The site on this target, a MoaD/ThiS family protein from Clostridia, poses a mixed chemical problem. Hydrophobic side chains on its strands lie beside charged loops and a glycine-rich tail that offers much backbone and little side chain. A binder has to cover the nonpolar surface without stranding the polar groups around it.

Target sequence: MKVKVKLLAPFKFWNGIEQAELEIPRNSKASELVSLIAEKSNIDKYGRDQVMILAGDRIVGPNDLVPEGMEIWVMLQPMGG

Starting design, a 94-residue minibinder: RRLILFVFVQPGDRVRLVTVNDSDLDDDYLSFNVSYVDDNGNDVEADYDIPVSDLPGYDEDEDDLVATVFITIDPDGNLISIRVHVVPDDDDDQ

Backbone model:
């Protein structure tokens, strides 16, 4: 399945763009998508456990399946609270 | 010093990025003003001040910072909680 991904600062793809379309297996977990993105981006500078995934207006946990047909945002995970 | 600030407001389990009208980070506080439209279509404007001691990841020696703020509110718009994470925007390759 194809997934549109947008990275929010401080995360960026190494090619300088902020968005990409990636191909992943159907029924992939969000953690698996993060691993693929990390290969193409600066995420590992901060740590893969420092990211949060949004699909539309909903948070996608690392063990949740990546929803089809939605733009996926990758951002810094909030802490505290 | 440069600050990139993302503020999200979370009523229930929905999350939305809101407009930051003004922000400042000094030695004592991260302060910001936000605007958004609530679930009823009402315009909301709110001020927040977060003590620097409550900012996980804050580094006073870094010139460029990124902050992500999640504000959880009840249906009436009352604050339930604020979660914050600050990291350096480490894209210096000078």
């Amino acid at each position: 399945m194809k997934v549109k991904v947008k990275l929010l600062a401080p995360f960026k793809f190494w090619n300088g763009i902020e968005q990409a379309e990636l191909e992943i297996p159907r029924n992939s977990k969000a953690s698996e998508l993060v691993s693929l993105i990390a290969e193409k981006s600066n995420i590992d500078k901060y740590g893969r456990d420092q990211v949060m995934i949004l699909a539309g207006d909903r948070i996608v946990g690392p063990n949740d399946l990546v929803p089809e047909g939605m733009e996926i945002w990758v951002m810094l995970q909030p802490m505290g609270g | 010093r440069r600050l990139i600030l993302f503020v999200f407001v979370q009523p229930g389990d929905r999350v939305r990025l809101v407009t930051v009208n003004d922000s400042d980070l000094d030695d004592d506080y991260l302060s910001f003003n936000v605007s958004y439209v609530d679930d009823n279509g009402n315009d909301v404007e709110a001020d927040y001040d977060i003590p620097v001691s409550d900012l996980p990841g804050y580094d006073e020696d870094e010139d460029d910072l990124v902050a992500t703020v999640f504000i959880t509110i009840d249906p009436d718009g009352n604050l339930i909680s604020i979660r914050v994470h600050v990291v350096p925007d480490d894209d210096d390759d000078q």

All structures and binding changes here are computed predictions, not experimental observations.

At the start, the binder's Phe6, Phe8, Val15 and Leu17 cover a patch that includes the target's Leu8, Leu54, Ile59 and Trp73. The binder's last strand follows the target's tail, and its Asp13 and Asp91 form salt bridges with target Arg58 and Lys12. Every substitution is in the binder, and each mutant is built on the best design so far.

Introduced together, Phe6 to Leu and Val15 to Ser are predicted to impair binding severely. Phe6, on the first strand, lies against target Leu8 and Ala9, while Val15, on the second, meets target Leu54 and Ile59. The mutant cannot be placed reliably, so loss of hydrophobic cover is only an inference.

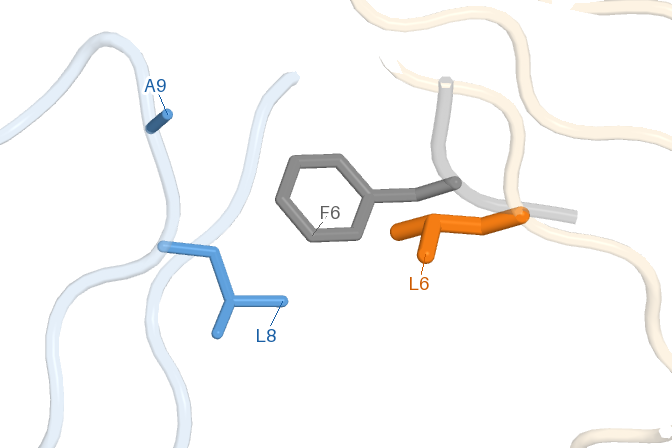
Phe6 to Leu is overlaid on the earlier pose, with the old side chain gray, the new one orange, and target Leu8 and Ala9 blue. The close-ups each come from a single predicted structure, whose polar contacts are dashed; only those that persist from model to model count as bonds in the text.

Val15 to Asn, Thr68 to Leu, Phe70 to Leu and Asp91 to Gln are expected to lower affinity sharply. No dependable bound structure emerges. An amide beside target Leu54 and Ile59 may be costly to bury, and Gln91 lacks the charge that pairs with target Lys12, but these effects cannot be separated.

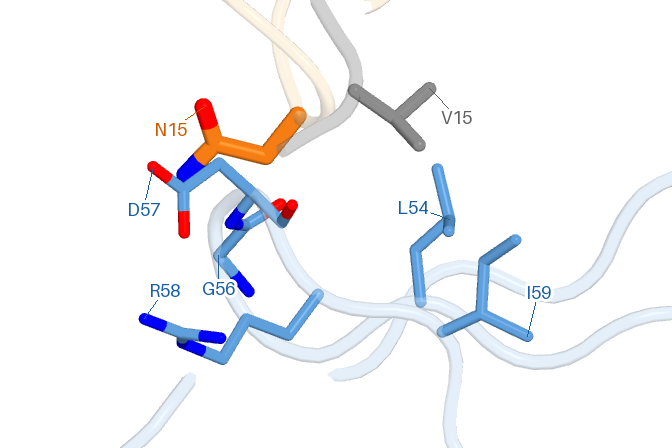
Val15 to Asn is overlaid on the earlier pose near target Leu54, Asp57 and Ile59.

After Phe70 to Ile, Val87 to Ala and Asp89 to Tyr, predicted binding is better than that of the starting design. Ile70 keeps target Met52 and Pro78 but gives up Met75. Ala87 stays against target Tyr46 and Leu76 and releases Pro10, which the binder's loop residue Tyr89 now covers. Aromatic rings suit proline, which may offset the lost backbone hydrogen bond from binder Asp90 to target Tyr46. All three substitutions are carried forward.

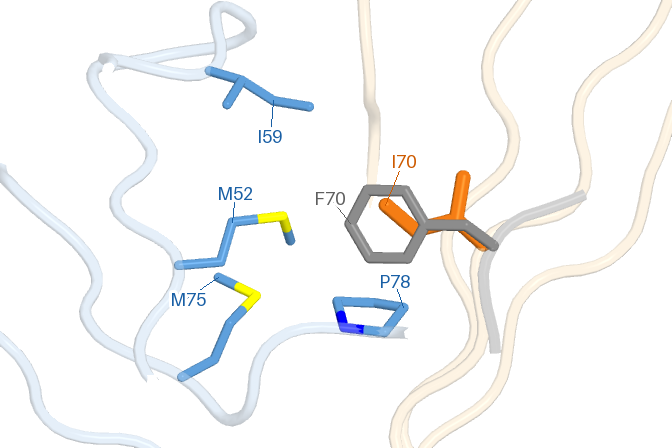
Phe70 to Ile is shown with target Met52, Ile59, Met75 and Pro78.

In this binder, Phe6 to Met with Asp92 to Tyr has essentially no effect on modelled binding. Methionine still reaches target Leu8 and Ala9, suggesting that a flexible nonpolar chain can stand in for the ring. Tyr92 finds no lasting partner, and binder Val15 slips off target Leu54. Neither substitution is kept.

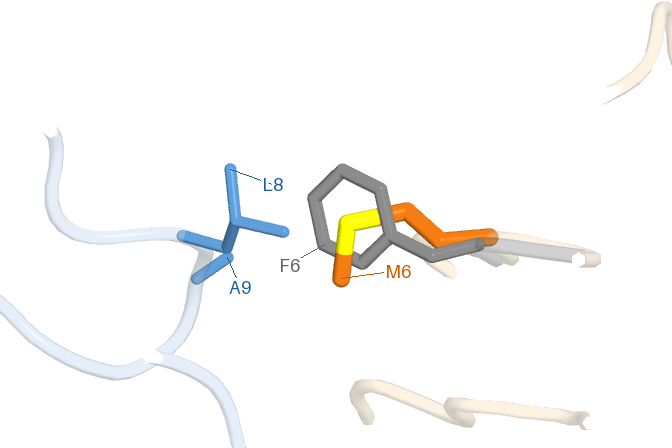
Phe6 to Met is shown beside target Leu8 and Ala9.

Phe8 to Leu, Val66 to Asp, Arg83 to His and Gln94 to Asp are expected to reduce affinity greatly. The complex becomes too uncertain to read. Val66 sits against target Ala9 and Pro10, where a carboxylate would probably shed water without compensation, and shrinking Phe8 may uncover target Leu54, Trp73 and Met75.

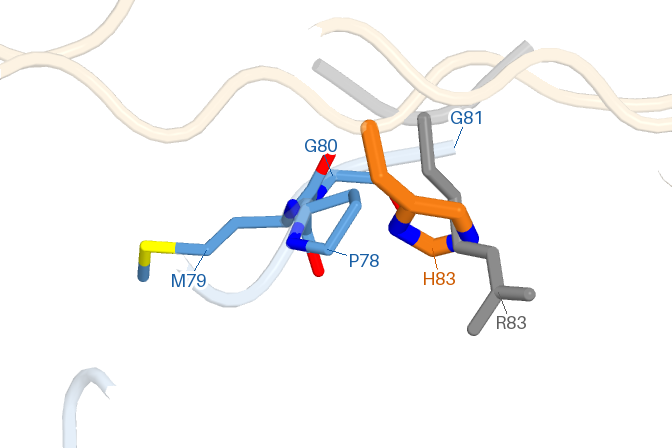
Arg83 to His is overlaid on the earlier pose beside target Pro78 through Gly81.

With Leu17 to Tyr and Asp91 to Gln, computed binding is on par with the best design so far. Tyrosine rests on target Trp73 as leucine does, and Asp91 by now only grazes target Lys12, so there seems little to lose. Binder Arg83 gains contact with target Gly80 and Gly81, without net benefit. The mutant is set aside.

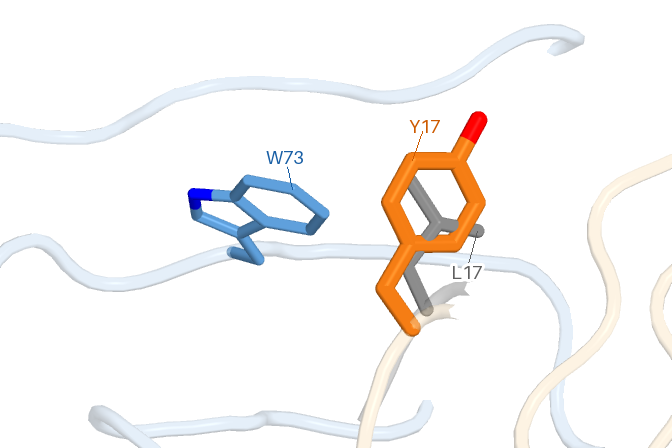
Leu17 to Tyr is shown beside target Trp73.

Introducing Phe8 to Tyr and Val84 to Met impairs predicted binding. Tyr8 retains target Leu54 and Met75 but loses Trp73, perhaps because its hydroxyl fits poorly in nonpolar surroundings. Met84 preserves the backbone hydrogen bond to target Met79, although its neighbours Arg83 and His85 lose packing against target Pro78 and Gln77, respectively.

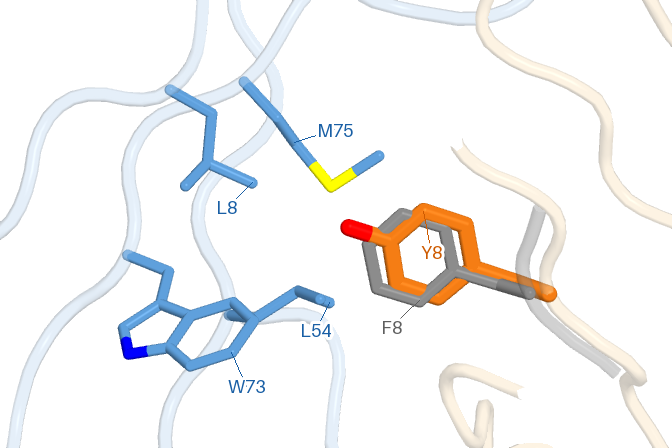
Phe8 to Tyr is shown among target Leu8, Leu54, Trp73 and Met75.

Arg83 to Val and Ala87 to Val, both on the last strand, are expected to lower affinity. Val87 regains target Pro10, but the short Val83 no longer reaches target Met79, and binder Pro56 loses that methionine too. A looser hold on the tail may outweigh the recovered contact.

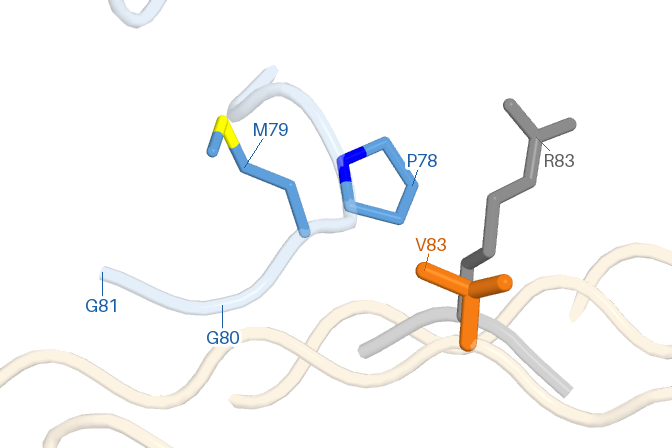
Arg83 to Val is shown beside target Pro78 through Gly81.

After Phe6 to Asp, Phe8 to Val, Asp13 to Glu and Gln94 to Met, predicted binding is far worse than that of the best design so far. The binder has no well-defined position. Glu13 conserves the charge facing target Arg58, so the likelier cause is stripping both rings from the hydrophobic patch and putting an acid beside target Leu8.

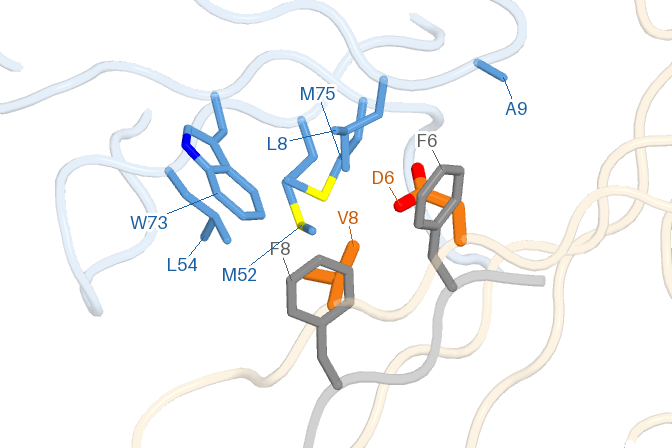
Phe8 to Val and Phe6 to Asp are overlaid on the earlier pose near target Leu8, Ala9, Leu54, Trp73 and Met75.

Together, Arg83 to Lys, Val84 to Ala, His85 to Thr and Asp91 to Glu improve modelled binding. Lys83 keeps target Pro78, and the backbone of Ala84 now bonds to target Gly80 as well as Met79. Thr85 gives up histidine's broad packing but hydrogen-bonds to the target backbone at Met79 in addition to Gln77. Glu91 adds a backbone hydrogen bond with target Lys12. Smaller side chains plausibly let strand and tail pair more closely. All four substitutions are kept.

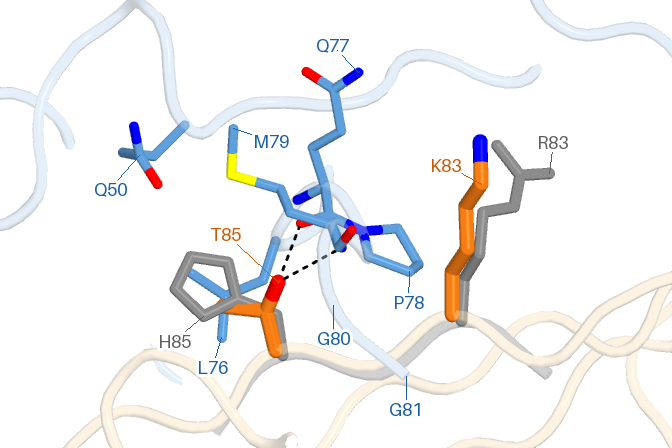
His85 to Thr and Arg83 to Lys are shown with target Gln50 and Leu76 through Gly81.

Lys83 to Arg, Thr85 to Lys, Ala87 to Val and Glu91 to Asp are expected to weaken affinity. Lys85 hydrogen-bonds to target Gln50 and lies along the tail, but threonine's bonds to the backbone disappear, as does the bond from binder Ala84 to target Gly80. Asp91 lets go of target Lys12. The added side-chain contact appears not to make up for lost backbone pairing.

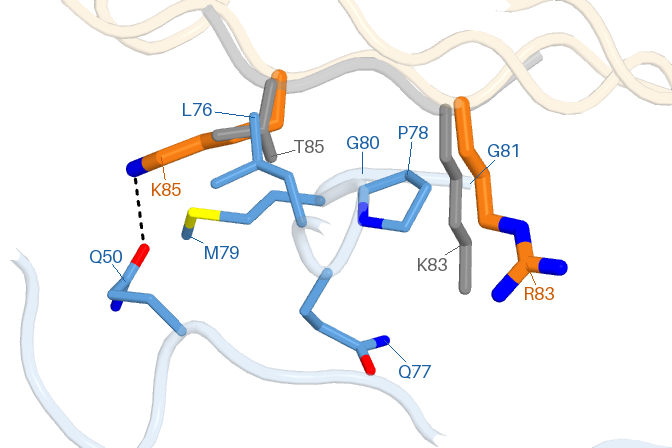
Thr85 to Lys and Lys83 to Arg are shown with target Gln50 and Leu76 through Gly81.

With Phe6 to Ile and Val66 to Met, computed binding falls below that of the best design so far. Met66 maintains valine's contact with target Ala9 and Pro10, whereas Ile6 only brushes target Leu8 and Ala9. Isoleucine, branched close to the backbone, may lack the reach of phenylalanine or methionine. Binder Ala87 also loses target Leu76.

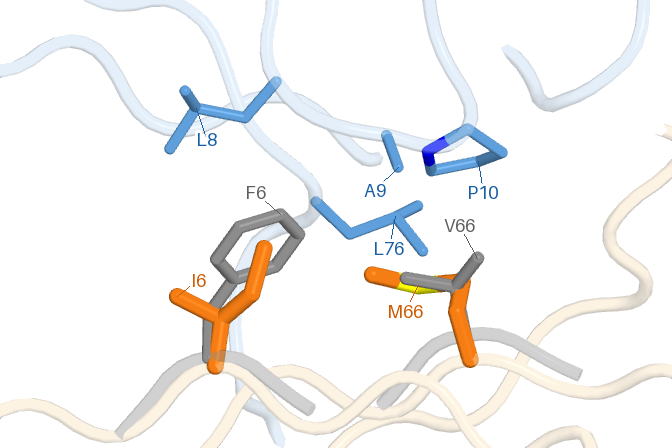
Val66 to Met and Phe6 to Ile are shown with target Leu8, Ala9, Pro10 and Leu76.

Introducing Asp54 to Ala, Lys83 to Gln, Ala87 to Leu and Asp93 to Pro strongly impairs predicted binding. The first three positions keep their partners, but Pro93 loses aspartate's salt bridge to target Lys45 and its contact with target Lys12. The backbone hydrogen bond from binder Pro88 to target Tyr46 also goes, possibly because the bulkier Leu87 shifts the end of the strand.

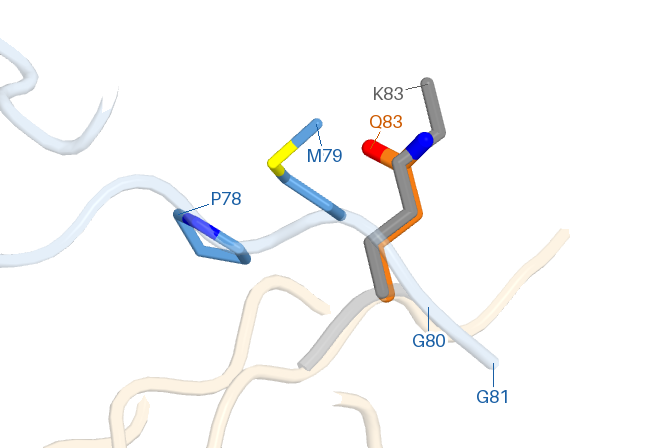
Lys83 to Gln is shown beside target Pro78 through Gly81.

Phe8 to Arg, Val15 to Leu, Lys83 to His and Ala84 to Tyr are expected to lower affinity. Leu15, His83 and Tyr84 preserve the existing contacts, but Arg8 abandons target Leu54 and Met75, as a charged group facing hydrocarbon might. Binder Phe6 picks up target Leu54 and Trp73, apparently not enough to compensate, while binder Thr68 loses target Met75 and Pro78.

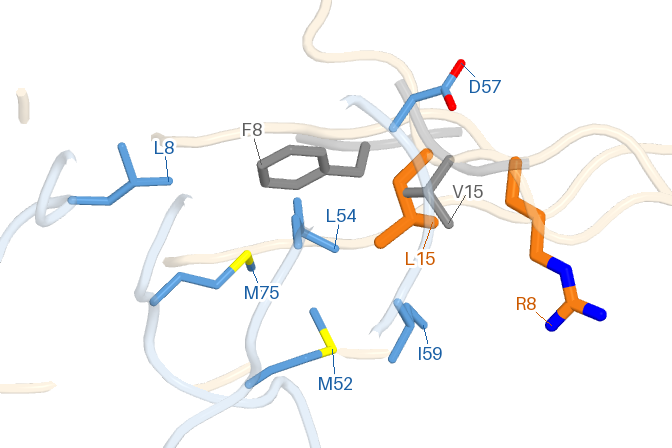
Val15 to Leu and Phe8 to Arg are shown near target Leu54, Asp57, Ile59 and Met75.

After Arg1 to Pro, Asp64 to Asn, Ile82 to Gln and Pro88 to Ala, predicted binding exceeds that of the best design so far. Positions 1 and 64 have no stable partner, Gln82 skims target Gly80 and Gly81 as isoleucine does, and Ala88 retains the backbone hydrogen bond to target Tyr46. The contacts do not explain the gain. All four substitutions are carried forward.

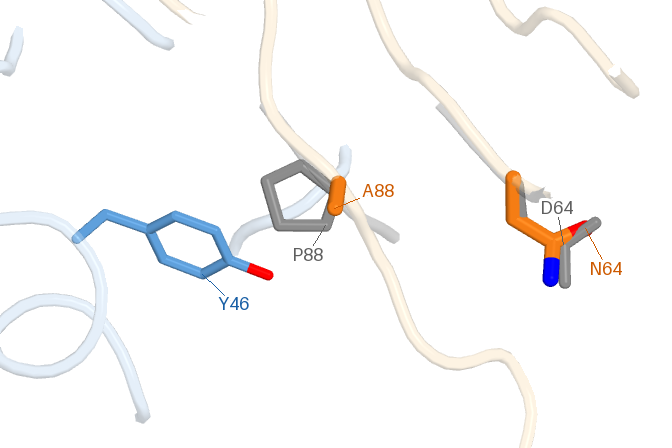
Pro88 to Ala and Asp64 to Asn are shown with target Tyr46.

In combination, Val66 to Glu, Lys83 to Arg and Ala84 to Val greatly impair modelled binding. No trustworthy complex results. Arg83 and Val84 both occur in earlier designs that dock, so suspicion falls on Glu66, another acid facing target Ala9 and Pro10, though it is not tested alone.

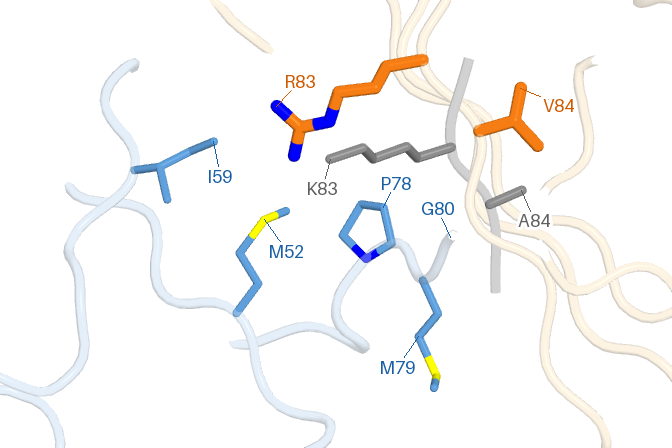
Lys83 to Arg and Ala84 to Val are overlaid on the earlier pose near target Pro78, Met79 and Gly80.

Val69 to Trp, Ala84 to Ser, Ala87 to Ile and Tyr89 to Leu are expected to cut affinity steeply. The mutant's placement is unresolved. Val69 lies at the fringe of target Pro78, and Ala87 fits against target Tyr46 and Leu76, so extra bulk at either position could disturb the interface or the binder's own sheet.

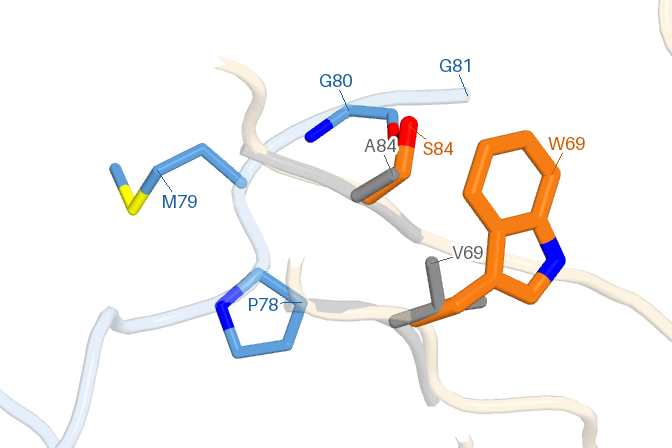
Ala84 to Ser and Val69 to Trp are overlaid on the earlier pose beside target Pro78 through Gly81.

With Pro11 to His and Tyr29 to Gly, computed binding is better than that of the best design so far. Neither strand position engages the target steadily before or after, and binder Ile70 loses target Met52. The contacts offer no explanation, though an effect on the binder's fold is possible. Both substitutions are kept.

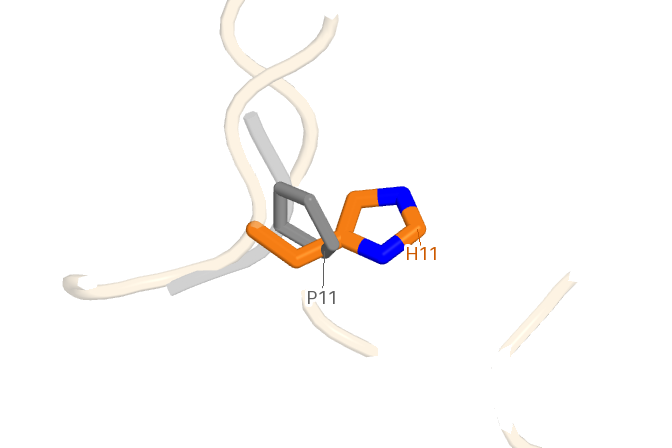
Pro11 to His is shown, with no target residue close enough to draw.

This mutant is the best design overall, with predicted binding far better than at the start. It carries Pro1, His11, Gly29, Asn64, Ile70, Gln82, Lys83, Ala84, Thr85, Ala87, Ala88, Tyr89 and Glu91.

Final sequence: PRLILFVFVQHGDRVRLVTVNDSDLDDDGLSFNVSYVDDNGNDVEADYDIPVSDLPGYDEDEDNLVATVIITIDPDGNLISQKATVAAYDEDDQ

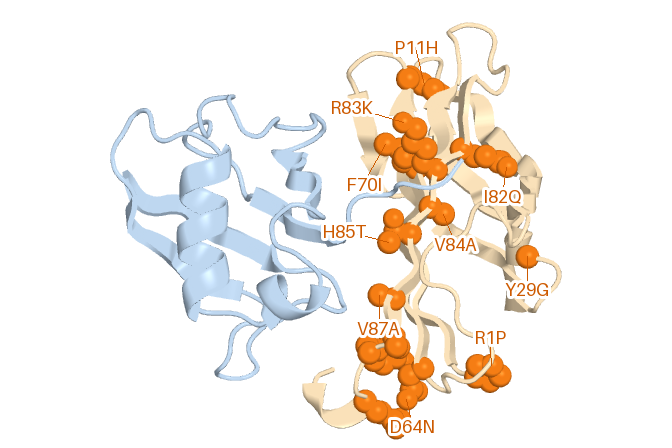
The final complex has the target in pale blue, the binder in pale orange, and side chains that differ from the start as orange spheres.

Since every mutant combines substitutions, preferences at single positions remain inferences. Over the target's hydrophobic patch, the predictions favor phenylalanine at binder position 8, phenylalanine or methionine at 6, and valine at 15 and 66. Position 17 accepts leucine or tyrosine against target Trp73. At the rim, the final model pairs binder Asp13 and Arg14 with target Arg58 and Asp57.

Along the target's tail, the predictions favor backbone hydrogen bonding through compact residues, the binder's Ala84 and Thr85, with its Ile70 and Lys83 against target Pro78. They also favor a small Ala87 beside target Tyr46 and Leu76, and retention of Asp93 near the target's lysines. They argue against acids at binder positions 6 and 66, polar side chains at 15, replacement of Phe8, a long charged chain at 85, and added bulk at 87.